# Designing a helical minibinder against a chagasin domain protein

The target is a proteinase inhibitor I42 chagasin domain-containing protein from Candidatus Troglogloeales, possibly just one domain of it.

Target sequence: MITGKHEAIKITVKAGESFQIKVWEDRTKGHRWVPSYDTSLLRVLSDEYERMRNIRVTDSGMHYFEFLGMKPGTALIDFESRYGWKFSADNHLSYEVIITN

The starting binder has 92 residues: MKKILKKLKKLALQLKRIRQQRRQGGGSQQQRQRQQRQIRRIRRQIRQAIRQFFRQEQQQEQQGQPNEPDIQLLARYIDMITEGYRLARRYQ

Computed backbone of the complex, before any changes:
Amino acid sequence: MITGKHEAIKITVKAGESFQIKVWEDRTKGHRWVPSYDTSLLRVLSDEYERMRNIRVTDSGMHYFEFLGMKPGTALIDFESRYGWKFSADNHLSYEVIITN
Amino acid sequence: MKKILKKLKKLALQLKRIRQQRRQGGGSQQQRQRQQRQIRRIRRQIRQAIRQFFRQEQQQEQQGQPNEPDIQLLARYIDMITEGYRLARRYQ
Repeated sequence: MITGKHEAIKITVKAGESFQIKVWEDRTKGHRWVPSYDTSLLRVLSDEYERMRNIRVTDSGMHYFEFLGMKPGTALIDFESRYGWKFSADNHLSYEVIITN
Repeated sequence: MKKILKKLKKLALQLKRIRQQRRQGGGSQQQRQRQQRQIRRIRRQIRQAIRQFFRQEQQQEQQGQPNEPDIQLLARYIDMITEGYRLARRYQ
């Protein structure tokens, strides 16, 4: 039996610890990863895109997001791959962040 | 206001000034390398100050003192550091 798998990737951190999420991003067609999360539990400290060097005319590479755990709790980060100005996203990535004392 | 929060505010303002200088352009390669080194140093200091803040908050929590207003102020300084990262959505 094969079931659909859309399980969140788990991360455990202490309050006051930062952590990094890396997602591969293909910008050639205008796709961007946009995170959604509870700002009372998490804050973004930085986000940086690093384009892969010496590749053809494509624009793809690793997008690094750095988050800070603000207080104990469980937070979901839901990344959507937005396509320019369109209202709906095509792809999702989910992270479950367990913030401890 | 706690000394650590005053330090974070100063660091956020320093980072804002460097970003404004970079947007104005006209800098040499040497100037851009110095600014990049400054940004890295300031970000290290920010992370250290955040760790110190949470150590201090943990001690206050054990003593039963409220800490929510200081956490909210920290969040405001973090928003300054990221220039108001605004795509976040709250889950409620």

The site is mostly β-strand, taking in target residues 43–50, E66 and L68, with target A15, G16, M70 and K71 nearby. The binder meets it with helices 2 and 3. All structures and binding outcomes here are computed, not measured.

Each variant is compared with the reference, meaning the best design so far. Residues belong to the binder unless labelled as the target's.

## The helix 2 and helix 3 faces

F54T/A75W/Y91S ranks far worse than the starting design. F54 originally covers target A15, G16 and M70, A75 grazes target R43 and M70, and Y91 lies along target residues 36–38. The variant cannot be placed reliably, so lost aromatic surface and crowding by tryptophan both remain possible causes.

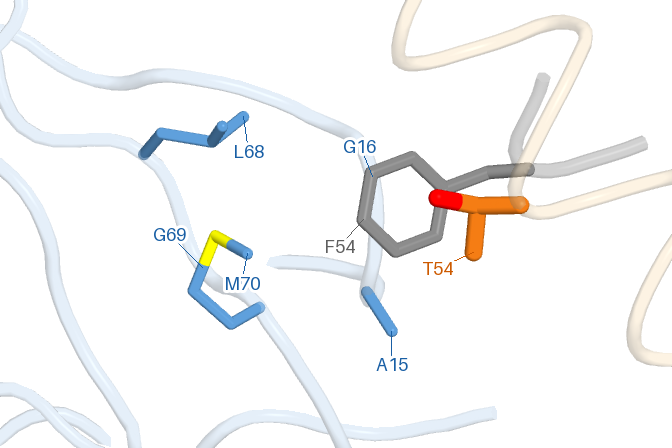
F54T near target G16, L68 and M70, with the old side chain gray, the new one orange and target residues blue. In every panel, a dashed line is a polar contact in that particular model; the description keeps to bonds found in a majority of the models.

R43K/I50T/A75L is predicted to be strongly deleterious. In the reference, R43 pairs with target E48 and I50 rests against target L68. No dependable pose emerges for the variant. Lysine keeps the charge, so the polar threonine or the larger residue at 75 seems the likelier problem.

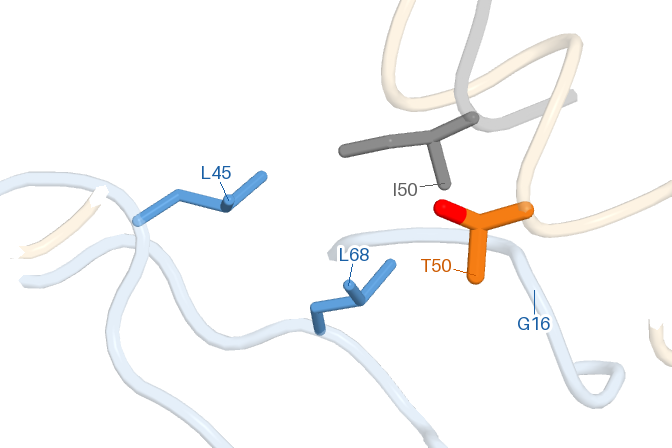
I50T beside target G16, L45 and L68.

I78Q/R89S is expected to reduce affinity sharply, and its placement is also uncertain. I78 had leaned on target R43 and L45, while R89 touched target S36 and made a backbone hydrogen bond to target Y37. An amide may suit the greasy leucine poorly, though neither change is tested alone.

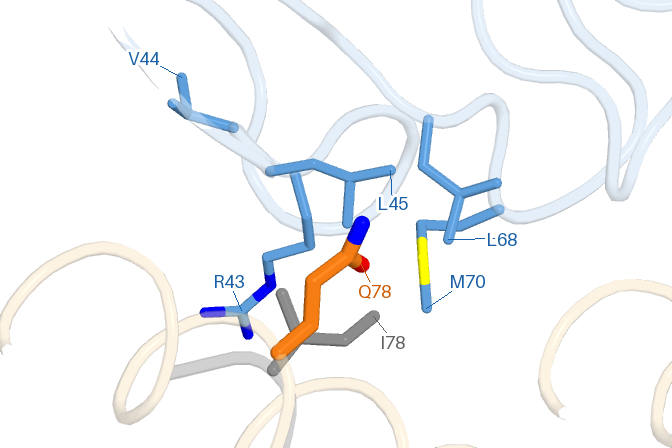
I78Q, overlaid on the reference pose, near target R43, L45 and L68.

A88W/R90T is predicted to be neutral. Position 88 moves from target Y37 to V34, position 90 moves from target T39 to Y37, and Y85 leaves target P35. Threonine also removes a positive charge near target R43. This end of helix 3 appears able to swap partners at little net cost.

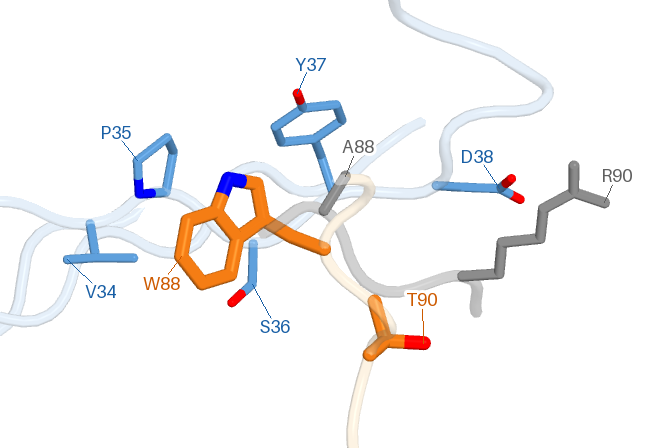
A88W and R90T by target V34 through D38, with the old binder overlaid on the new pose.

R43N/I50F is computed to be highly unfavorable, with no trustworthy pose. Asparagine cannot keep the salt bridge to target E48, and phenylalanine may be too bulky for isoleucine's place against target L68. Either could be responsible.

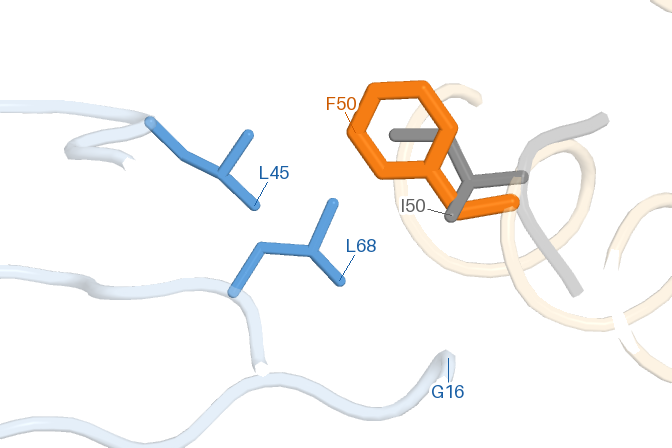
I50F next to target G16, L45 and L68.

## Helix 3 along target M70 and the L45 strand

I71L ranks better and becomes the reference. Isoleucine only brushes target M70, whereas leucine settles against both target M70 and K71. The two isomers are equally large, so the gain plausibly comes from shape: leucine branches farther from the backbone and also suits a helix better.

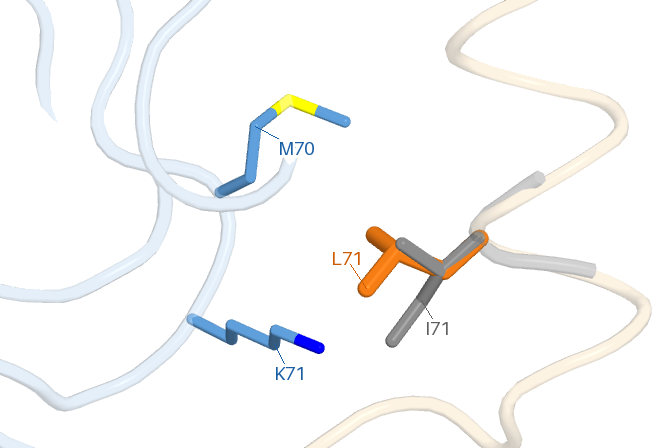
I71L with target M70 and K71.

G64N/A75K/R89Y is computed to be unfavorable. Loop position 64 loses its faint touch on target N101. K75 reaches target R43 and M70 but brings like charges together, while Y89 gives up arginine's contact with target T39, and its closeness to target R43, to skim target S36. I50 gains target L45, but L71 leaves target K71 and L74 leaves target M70. Repulsion at 75 and looser packing could both contribute.

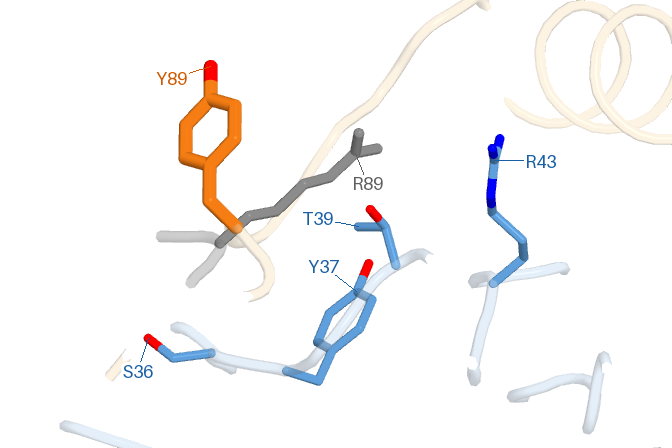
R89Y among target S36, Y37, T39 and R43.

R43K/Y85N ranks level with the reference. R43 had hydrogen-bonded to the target L45 backbone, and lysine just grazes target E48. Y85 had touched target V44 and hydrogen-bonded to target D47, while asparagine finds no lasting partner. Those contacts appear dispensable here.

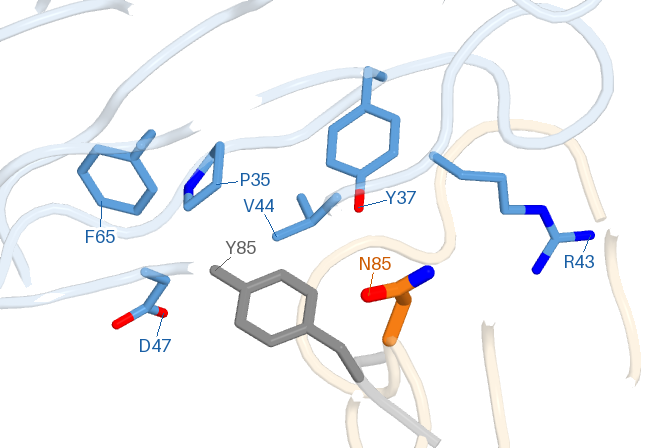
Y85N near target Y37, V44 and D47.

I78V/Y85N is predicted to be beneficial and is carried forward. V78 keeps isoleucine's contact with target L45, and N85 trades the tyrosine's contacts for a light touch on target Y37. I50 gains target G16, D79 gains target R43 and T82 gains target V44, although L74 leaves target M70. Smaller side chains may let the helix sit closer. The preceding variant hints that valine matters, but does not isolate it.

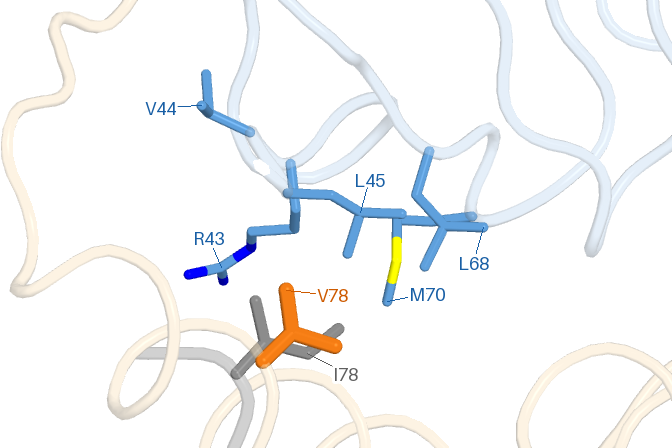
I78V facing target R43, V44, L45 and L68.

R19A/R43K/T82A is expected to enhance affinity and becomes the new reference. Position 19, in helix 1, stays clear of the target. K43 forms a salt bridge with target E48, replacing arginine's contacts with target S46 and the target L45 backbone. A82 keeps target L45 but lets go of target V44.

The pose also shifts: L74 regains target M70, and N85 meets target S46 and hydrogen-bonds to the target L45 backbone. A small, helix-friendly alanine may permit this fit, though the three changes share the credit.

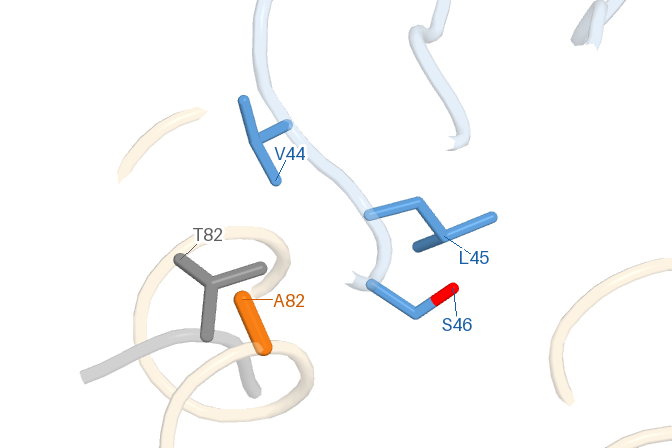
T82A against target V44, L45 and S46.

## Around target L45, L68 and the acidic residues

I50M/E61P/V78I ranks worse. Methionine adds target L45 to the existing target L68 contact, I78 touches the same two leucines as valine, and P61 loses a marginal contact with target N101. The salt bridges from K43 to target E48 and from R86 to target D47 disappear. Extra bulk may displace the helices, or proline may disturb helix 2.

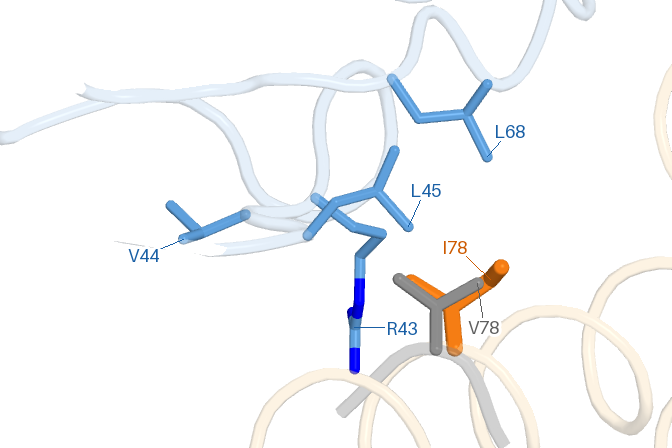
V78I near target V44, L45 and L68.

R47A/A82V is predicted to be severely deleterious. Alanine removes the salt bridge to target E66. V82 still touches target L45, but V78 and N85 lose their hold on that residue, and K43 separates from target E48. This could reflect a branched side chain wedging helix 3 away from the strand, with the lost charge as another candidate.

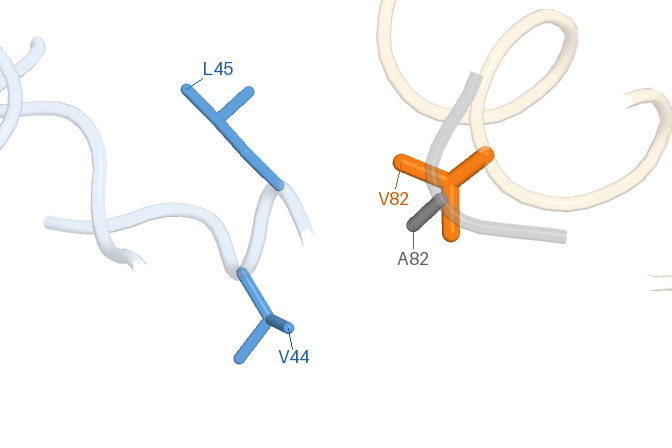
A82V beside target V44 and L45.

E68K/I81T is computed to make no real difference. Position 68 loses a glancing contact with target K71, while T81 meets target L45 more fully than isoleucine did. I50 gains target L45, A82 gains target V44, and N85 switches its hydrogen bond from the target L45 backbone to target E48. These adjustments apparently balance out.

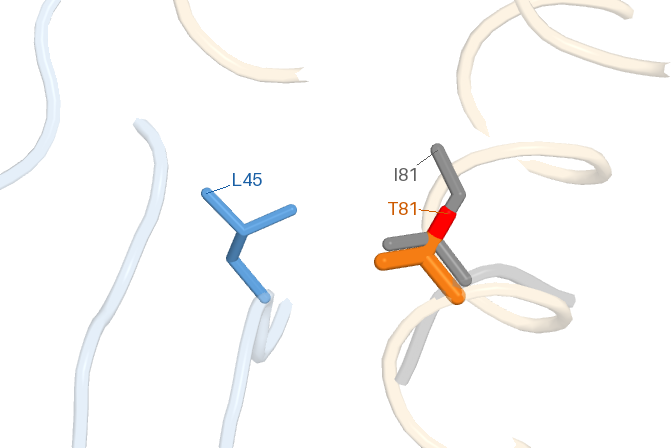
I81T next to target L45.

K43R is predicted to be neutral. Both side chains form the salt bridge with target E48, so either positive residue serves in this pose. That suggests lysine was not the main source of the R19A/R43K/T82A gain.

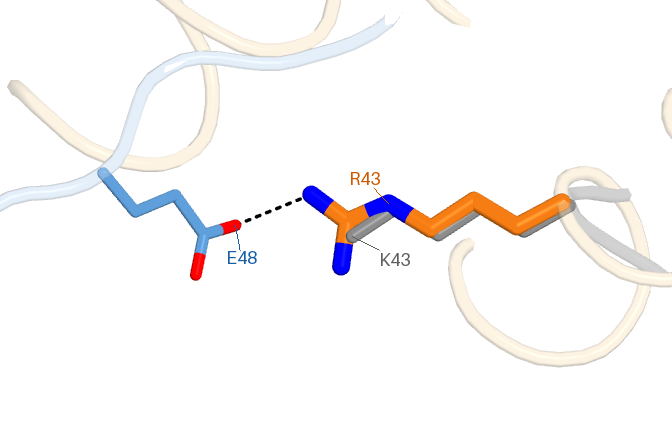
K43R with target E48.

## The interface edges and the strand face

E61A ranks about the same as the reference. The weak contact with target N101 goes, A82 picks up target V44, and R86 lies against target D47. N85 again exchanges the target L45 backbone for target E48. The glutamate seems to contribute little, so its loss probably does not explain the I50M/E61P/V78I result.

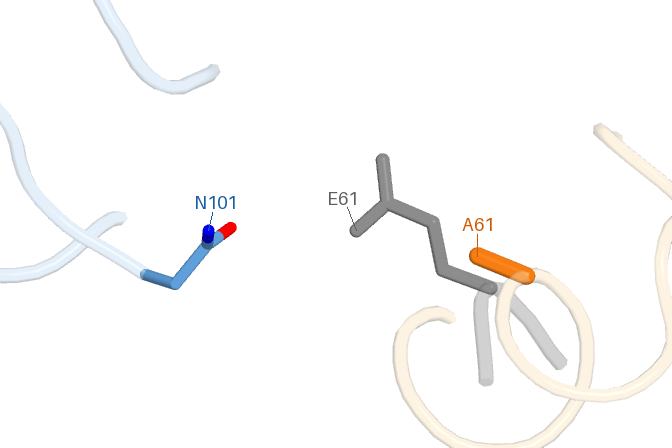
E61A near target N101.

D79E/A82W is expected to reduce affinity. Aspartate's salt bridge with target R43 dwindles to a slight touch with glutamate. Tryptophan spreads beyond target L45 to V44 and S46 and hydrogen-bonds to target D47, but R86 loses its salt bridge there and A75 leaves target R43. The added surface apparently cannot repay the disrupted charge pairs.

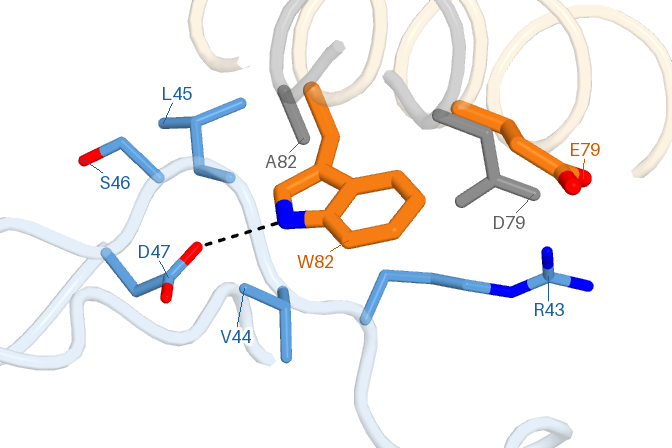
D79E and A82W along target R43 through D47.

R47P/R89L is computed to be neutral. Proline drops the salt bridge with target E66. L89 stays against target E48 but lacks arginine's hydrogen bond to the target Y49 backbone. I50 gains target L45, and N85 moves from target L45 and S46 to E48. The contacts do not explain why a helix-breaking proline is tolerated. Still, the bridge to target E66 looks expendable, which points toward valine as the trouble in R47A/A82V.

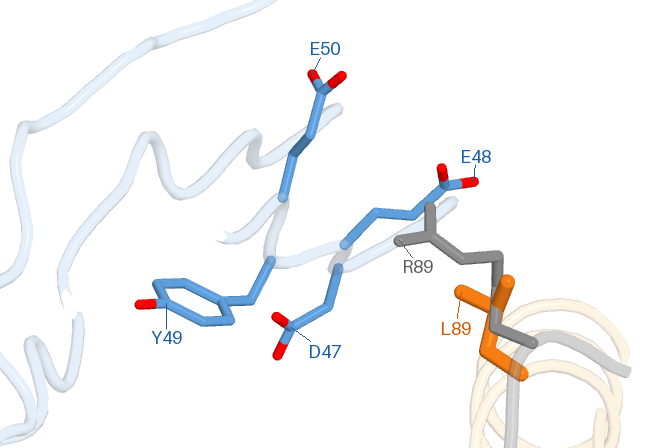
R89L by target D47, E48, Y49 and E50.

## The final design and what the target wants

The best design carries R19A/R43K/I71L/I78V/T82A/Y85N. It ranks far better than the start and has a confidently predicted interface.

Final sequence: MKKILKKLKKLALQLKRIAQQRRQGGGSQQQRQRQQRQIRRIKRQIRQAIRQFFRQEQQQEQQGQPNEPDLQLLARYVDMIAEGNRLARRYQ

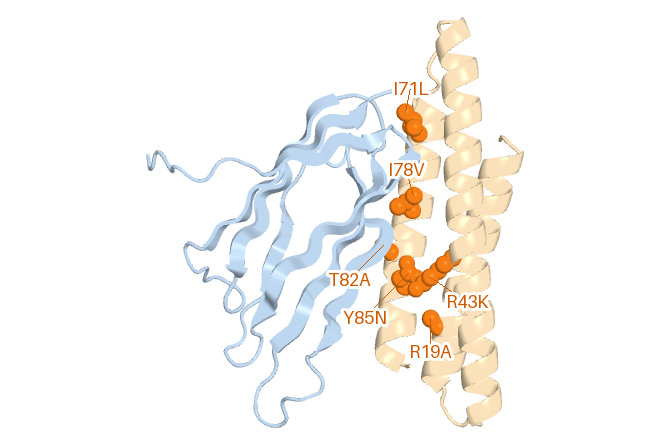
The final complex, with the target pale blue, the binder pale orange and side chains that differ from the start as orange spheres.

The predictions favor a compact hydrophobic face over target L45, L68 and M70, supplied by I50, F54, L74, V78 and A82. The best combination has valine at 78, alanine at 82 and a small polar N85 that can hydrogen-bond to the strand. Leucine at 71 is the only gain traced to a single change, although its contacts are not prominent in the final pose.

Around that face, the predictions favor complementary charges: lysine or arginine at 43 for target E48, D79 for target R43, and R86 for target D47. The polar contacts of R47 and R89 appear more negotiable, as do positions 61, 68 and 81.

The things to avoid are inferred from combined changes, so they are less certain. They are polar or larger replacements at 50 and 78, loss of the aromatic ring at 54, bulk or positive charge at 75, and valine or tryptophan in place of A82.